# Side-chain swaps in a minibinder against a DUF1772 protein

The target was a DUF1772 domain-containing protein from Xylariales.

Target sequence: MANPSPPPSLRVLQATSIALQTTAAGLSASLSVFLIPRLMESPPSLLAQQFTHAISSAHRLLPLPLVLPGFLHAYLAYQIPRKARVYVLAAFLTFTTLPWTKVAMIPLNREMARRSVLYKQAGVEVDIEAKEDAENAHVLADKWASRNLYRPVIALISGCLGLYAALS

Starting binder: MILLKIFLSFFEVFFEEHEKFFKKFVKESKKRAKRGGKKGKRLYRYYVNRLKLYRKLLKIVIKLRKL

Backbone model:
Amino acid sequence: MANPSPPPSLRVLQATSIALQTTAAGLSASLSVFLIPRLMESPPSLLAQQFTHAISSAHRLLPLPLVLPGFLHAYLAYQIPRKARVYVLAAFLTFTTLPWTKVAMIPLNREMARRSVLYKQAGVEVDIEAKEDAENAHVLADKWASRNLYRPVIALISGCLGLYAALS
Amino acid sequence: MILLKIFLSFFEVFFEEHEKFFKKFVKESKKRAKRGGKKGKRLYRYYVNRLKLYRKLLKIVIKLRKL
Repeated sequence: MANPSPPPSLRVLQATSIALQTTAAGLSASLSVFLIPRLMESPPSLLAQQFTHAISSAHRLLPLPLVLPGFLHAYLAYQIPRKARVYVLAAFLTFTTLPWTKVAMIPLNREMARRSVLYKQAGVEVDIEAKEDAENAHVLADKWASRNLYRPVIALISGCLGLYAALS
Repeated sequence: MILLKIFLSFFEVFFEEHEKFFKKFVKESKKRAKRGGKKGKRLYRYYVNRLKLYRKLLKIVIKLRKL
């Protein structure tokens, strides 16, 4: 017989963490693959508005499945010392999404939000300078979609580490 | 292997969509770059560089997925 199974309460936490990370990977990935490209079909004013609304909604939903598994993996590392190295790595990787979001993505969110207000107020007559800024909105969206890819990749890697630890 | 192929397919979709958009953006921005302005020429160059990048990455992902 290999290793004895952890108590049921720990097995539930293992499963919960894996399910949350798979969900986070899928949800965050869909923003880059499906959402942003569809927004980029829009003119800059509509792009900025819809981007800001969509990201605000995602900001309400995504932190839980992105971050909670990090705490679950850390707890599992403490409770299951034999697997601690795998769970610590998984927790560490999961937590790296926080500084990545703050440094690489939030400035883009703020600039796009600023543009959504600016474009609403500008209205009818747009000079060359505003038109060049409007095309820069698509640059901001492209950068966001590219930088966001870090989050689903990390969630998937960390989830696979958790799965390995649970099955081994 | 199956999980890796799924992830590579994900990246293939991402690179293909962005290649398509930047092909369109290069065409549209070329006219503005001709009218002048440092911003217009810089933006055109950015779109060209992104188009080249996405085409290269798409070719790489397609090769890797076939392995």

All structures and changes in binding described here were computed, and none was measured.

## Aromatic and charged contacts on both binder helices

The first step was Phe10Lys/Tyr47Lys. Binder Phe10, on helix 1, had rested against target Ala29, while Tyr47, on helix 2, had hydrogen-bonded to the backbone of target Glu135. The pair gave a predicted poorer binder than the starting design, which remained the incumbent. The variant could not be placed reliably on the target. Lysine may have suited the nonpolar surface at Ala29 poorly, but either swap could have been responsible.

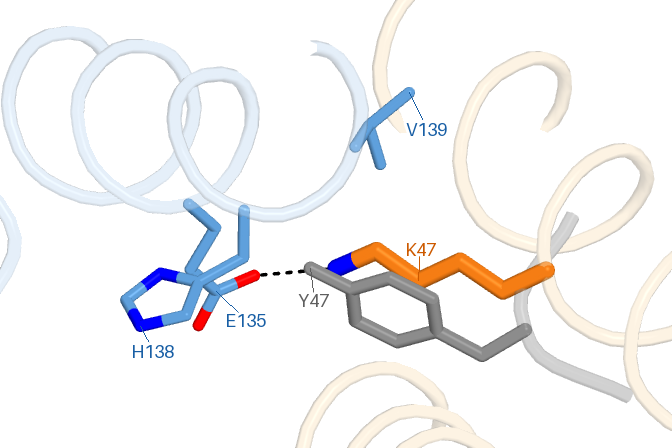
Tyr47Lys beside target Glu135, His138 and Val139, with the old side chain gray, the new one orange and target residues blue. Only one of the repeated predictions is pictured each time, with dashes for its possible hydrogen bonds; only those that persist from model to model count as bonds in the text.

In Phe14Asn/Arg32His, the binder gave up a ring lying against target Ser32, Val33, Ala145 and Leu149, and an arginine salt-bridged to target Glu135. This variant was predicted to bind less strongly and was dropped. No dependable binding geometry emerged. A small amide probably could not cover that largely hydrophobic patch, and histidine lacks arginine's reach and steady charge.

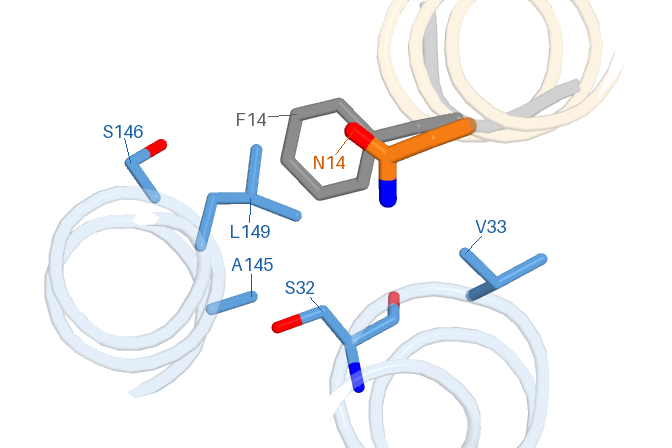
Phe14Asn, superimposed on the earlier design's pose, with target Ser32, Val33, Ala145 and Leu149.

Glu17Asp/Tyr44His shortened a binder acid that touched target Pro37 and paired with Arg38, and replaced a helix 2 tyrosine with no lasting target contact. Given these swaps, binding was expected to improve, and the variant became the incumbent. Asp17 kept both interactions, while His44 stayed clear of the target, so the contacts did not explain the gain.

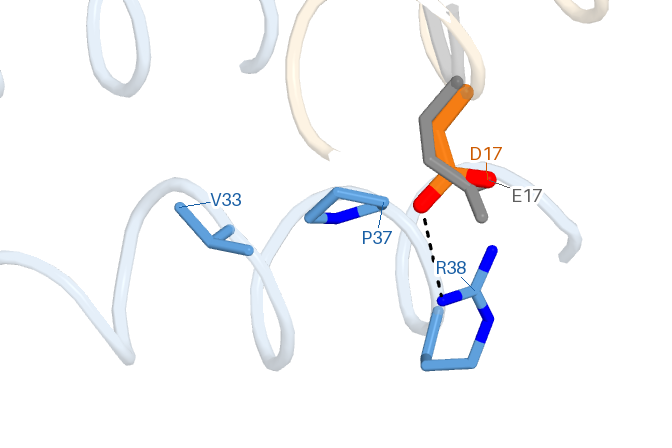
Glu17Asp with target Val33, Pro37 and Arg38.

Phe22Tyr/Tyr47Met altered binder rings that then leaned on target Asp142 and Val139, respectively. The result was modelled as a far poorer binder than the incumbent and was discarded. Its position on the target was uncertain. The added hydroxyl may have fitted badly near Asp142, or methionine may have been a poor substitute for the ring.

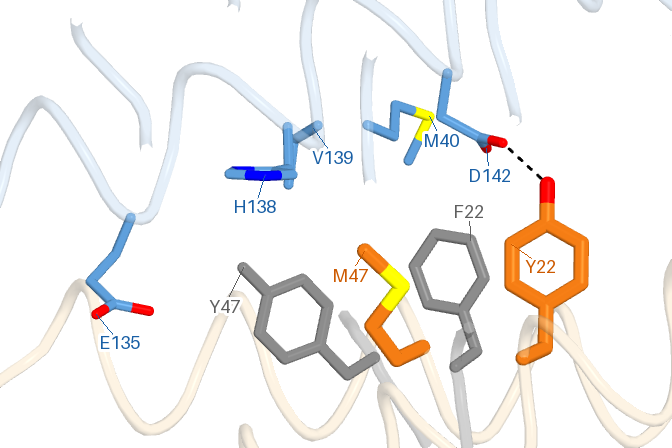
Phe22Tyr/Tyr47Met with target Met40, Glu135, Val139 and Asp142.

Phe10Ala/Gly40Ala removed a binder ring from target Ala29 and Val33 and replaced a helix 2 glycine outside the interface. The variant was predicted to bind more strongly, and both swaps were kept. Ala10 only grazed Val33, Ala40 found no steady partner, and binder Phe7 lost contact with target Val153. Since packing offered no explanation, alanine's preference for helices may have helped at either position.

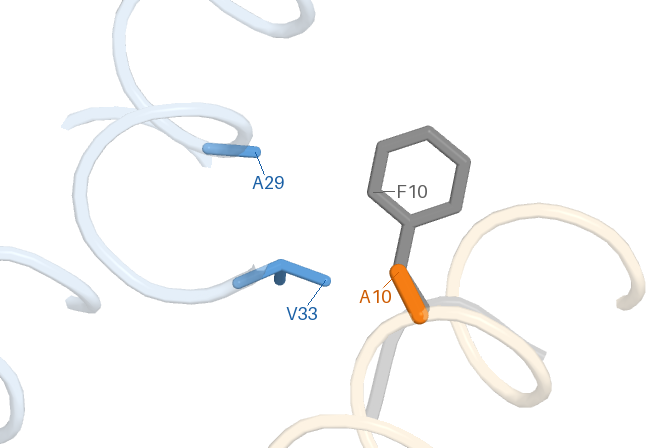
Phe10Ala with target Ala29 and Val33.

## Helix 2 and target Asp142

Ala10Val/Arg50Phe enlarged the binder alanine near target Val33 and replaced an arginine that formed a salt bridge with target Asp142 and a hydrogen bond with Ser146. With this pair, expected binding was greatly diminished, and the incumbent stood. The complex could not be modelled with confidence. Phenylalanine can make neither polar bond, a plausible cause, although the branched valine may also have contributed.

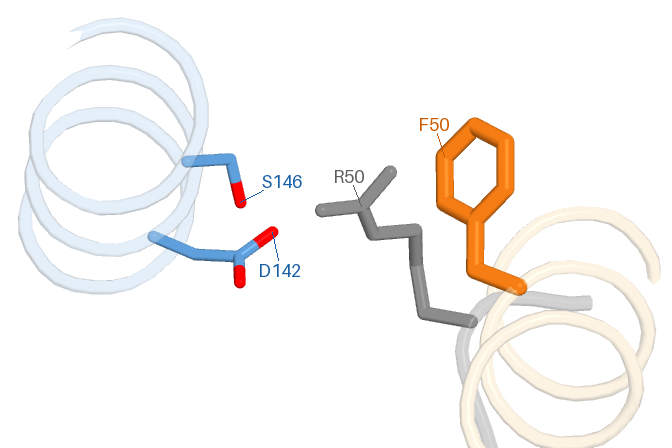
Arg50Phe, superimposed on the earlier design's pose, with target Asp142 and Ser146.

Leu43Tyr/Arg50Asn changed the same binder arginine along with a leucine that brushed target Asn136 and Val139. These swaps made a far poorer predicted binder and were not retained. Tyr43 hydrogen-bonded to the target backbone at Glu129, Asp133 and Ala134, but Asn50 scarcely reached Asp142. That target acid also lost its hydrogen bond from binder Tyr46, while gaining one from binder His18. The new bonds apparently could not offset the missing salt bridge, though neither step changed Arg50 alone.

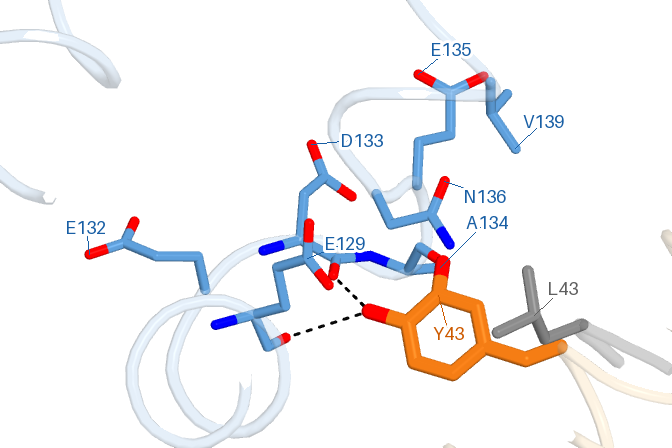
Leu43Tyr with target Glu129, Asp133, Ala134, Glu135, Asn136 and Val139.

## The hydrophobic face of helix 1

The single swap Phe7Asn replaced a binder ring nestled among target Ala25, Pro152 and Leu156. The variant was computed to bind less strongly, so Phe7 stayed. Asn7 kept only a glancing contact with Leu156, suggesting that this nonpolar patch needed a larger, more hydrophobic partner.

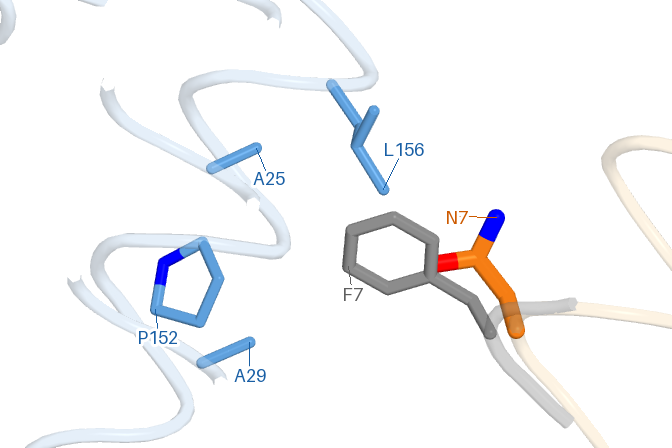
Phe7Asn with target Ala25, Ala29, Pro152 and Leu156.

Next came His18Met, at a binder position that lay against target Met40. Given this swap, binding was expected to be greatly improved, and it entered the incumbent. Met18 touched both Met40 and Asp142 of the target. Binder Phe7 gained contacts with target Gly26 and Ala29, and binder Ala10 settled against Val33, although binder Tyr54 lost its packing against Asp142 and its hydrogen bond to Ser146. The flexible, nonpolar methionine probably fitted better than histidine and let helix 1 seat more closely.

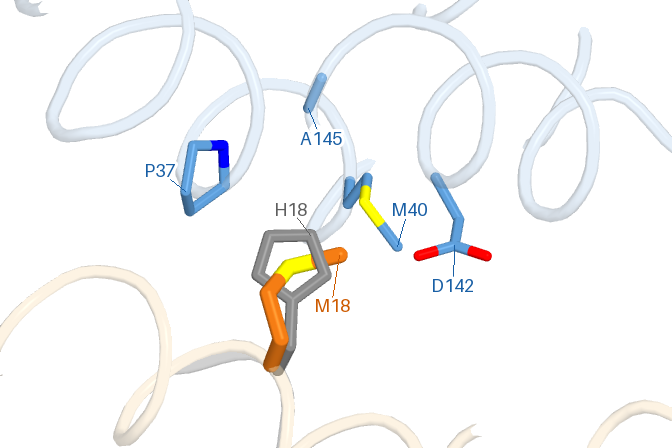
His18Met with target Pro37, Met40, Asp142 and Ala145.

Phe14Tyr/Glu19Ala added a hydroxyl to the binder ring surrounded by target Ser32, Val33, Pro37, Ala145 and Leu149, and trimmed a glutamate with no regular target partner. The prediction put this binder on par with the incumbent, which was retained. Tyr14 kept most of the packing, losing Pro37 but hydrogen-bonding to the backbone of target Ser146. Set beside the earlier asparagine, this suggested that the ring was the useful feature.

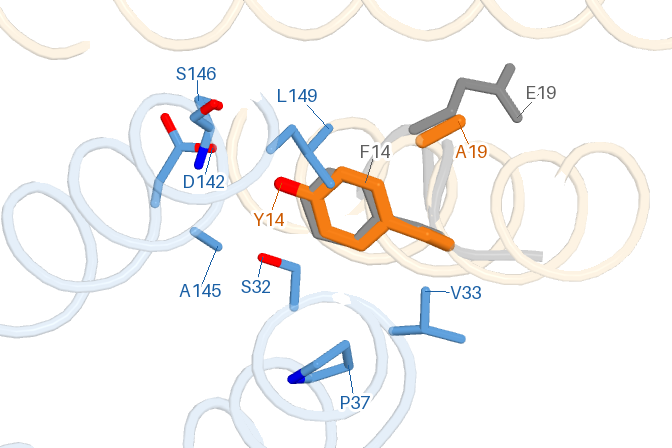
Phe14Tyr/Glu19Ala with target Ser32, Val33, Pro37, Ala145, Ser146 and Leu149.

Phe11Asn exchanged the binder ring covering target Leu149 and Val153 for an amide. This variant was predicted to bind much less strongly and was set aside. Asn11 merely skimmed Leu149, and binder Phe7, Ala10 and Phe15 lost contact with target Gly26, Val33 and Leu149, respectively. Despite some gains on helix 2, the swap seemed to have removed an anchor for the neighbouring hydrophobic face.

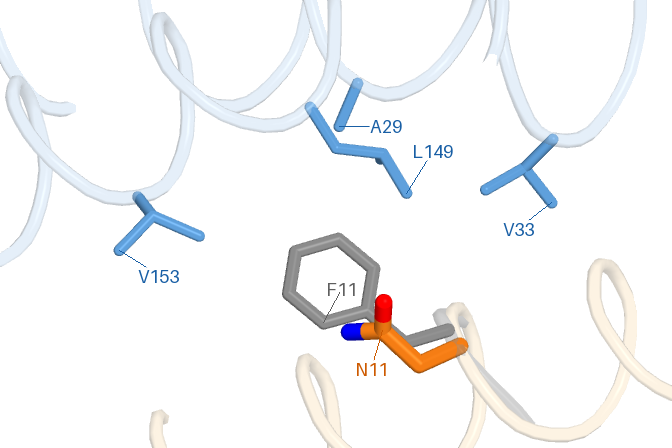
Phe11Asn with target Ala29, Val33, Leu149 and Val153.

Phe7Val/Phe21Tyr changed one binder ring lying across target Ala25, Gly26, Ala29 and Leu156, and another against target Pro37, Met40 and Glu41. With both swaps, expected binding was diminished, leaving the incumbent in place. Tyr21 kept its packing and added hydrogen bonds to target Arg38, Glu41 and the Pro37 backbone, whereas Val7 hardly reached Leu156 and other helix 1 contacts lapsed. As with asparagine, lost bulk at position 7 was the likelier cause.

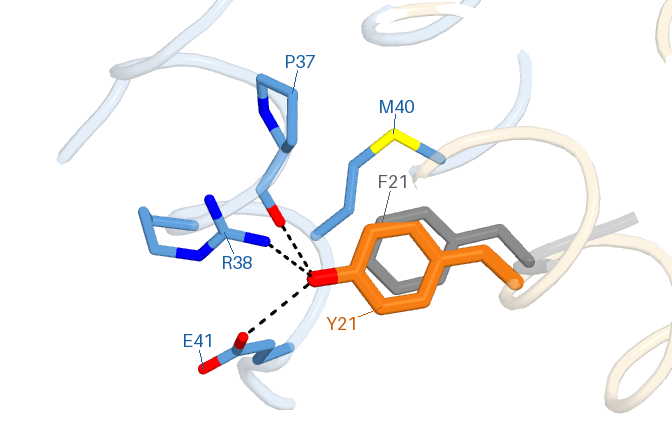
Phe21Tyr with target Pro37, Arg38, Met40 and Glu41.

## Around target Pro37, Val139 and Asp142

Arg42Val/Tyr46His replaced a binder arginine with no persistent target contact and a tyrosine that lay on target Val139 and Lys143 while hydrogen-bonding to Asp142. The resulting binder was modelled as about equal to the incumbent and was not adopted. His46 only brushed Val139, but binder Tyr47 now met that valine and binder Tyr54 regained its bond to target Ser146, perhaps in compensation.

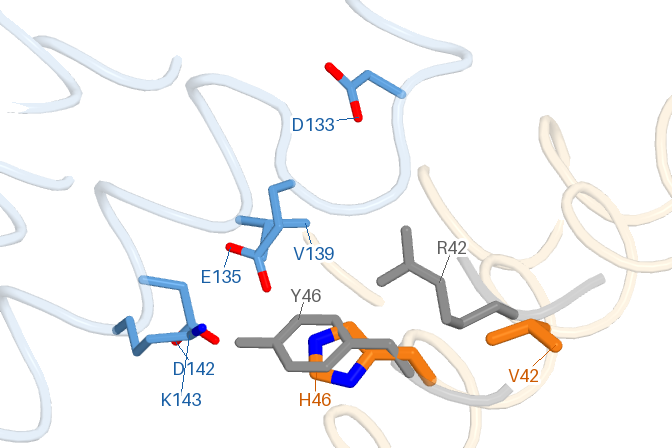
Arg42Val/Tyr46His with target Val139, Asp142 and Lys143.

Phe22Met/Arg42Lys revisited the binder ring beside target Asp142 and the same unengaged arginine. The variant was predicted to bind more strongly and became the incumbent. Met22 still touched Asp142, Lys42 remained off the interface, and binder Tyr47 gained contact with target Val139. A flexible chain may have fitted position 22 better than phenylalanine or tyrosine, but the step did not separate the swaps.

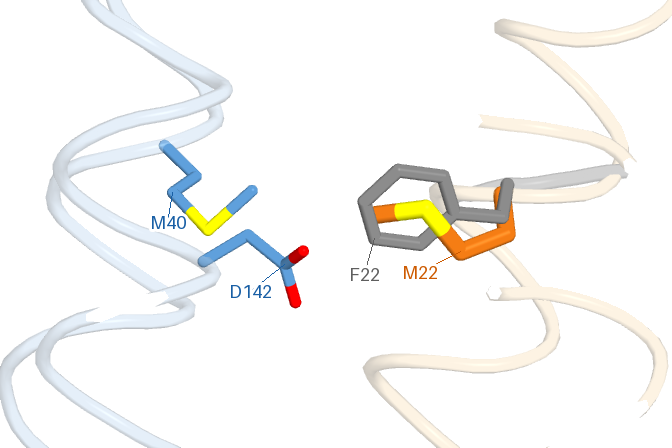
Phe22Met with target Met40 and Asp142.

Glu19Ala/Phe21Leu again trimmed the binder's unpartnered glutamate, and replaced the ring against target Pro37, Met40 and Glu41. Given these swaps, expected binding was essentially unaltered, and neither was carried forward. Leu21 held Pro37 and Met40 but not Glu41, while binder Met18 also reached Pro37. A large aliphatic side chain thus seemed sufficient here.

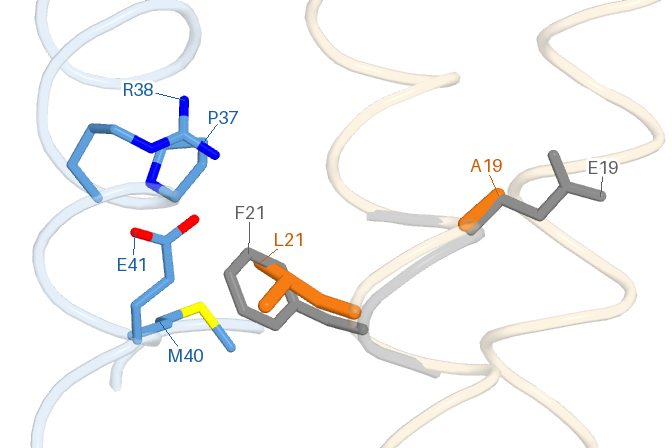
Glu19Ala/Phe21Leu with target Pro37, Arg38, Met40 and Glu41.

Asp17Leu/Met22Tyr replaced the binder acid that touched target Pro37 and paired with Arg38, and the methionine beside target Asp142. This combination was a far poorer binder by prediction and was rejected. No trustworthy arrangement of the complex was found. Leucine cannot form the salt bridge, and Tyr22 had accompanied a large predicted loss before, so both were plausible causes.

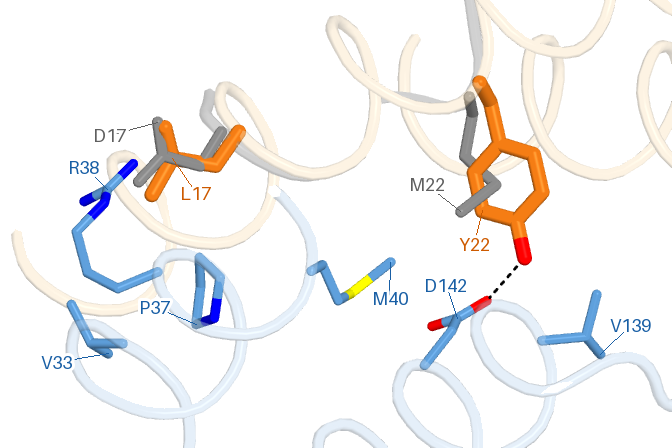
Asp17Leu/Met22Tyr with target Pro37, Arg38, Met40 and Asp142.

## The interface as a whole

The best design carried Phe10Ala/Glu17Asp/His18Met/Phe22Met/Gly40Ala/Arg42Lys/Tyr44His and was predicted to bind far better than the starting one.

Final binder: MILLKIFLSAFEVFFEDMEKFMKKFVKESKKRAKRGGKKAKKLHRYYVNRLKLYRKLLKIVIKLRKL

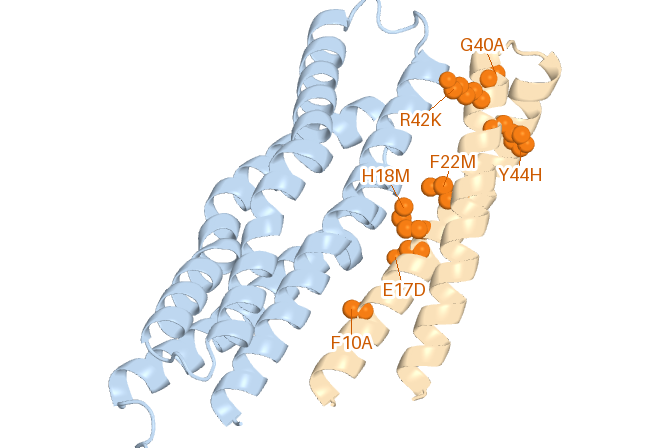
The final complex, with the target pale blue, the binder pale orange and side chains that differ from the start as orange spheres.

The predictions favored a hydrophobic face on binder helix 1. Single swaps supported Phe7 near target Leu156, Phe11 against target Leu149 and Val153, and Met18 between target Met40 and Asp142. Paired swaps pointed less firmly to an aromatic ring at binder position 14, a large nonpolar residue at 21, alanine at 10 and methionine at 22. They also favored keeping complementary charges, with binder Asp17 facing target Arg38 and binder Arg50 facing target Asp142.

Binder positions 19, 42 and 46 appeared more tolerant. The changes to avoid, by prediction, were small side chains in place of the rings at 7, 11 and probably 14, loss of either of those salt bridges, and possibly tyrosine at 22. Extra hydrogen bonds did not rescue variants that had given up Phe7 or Arg50.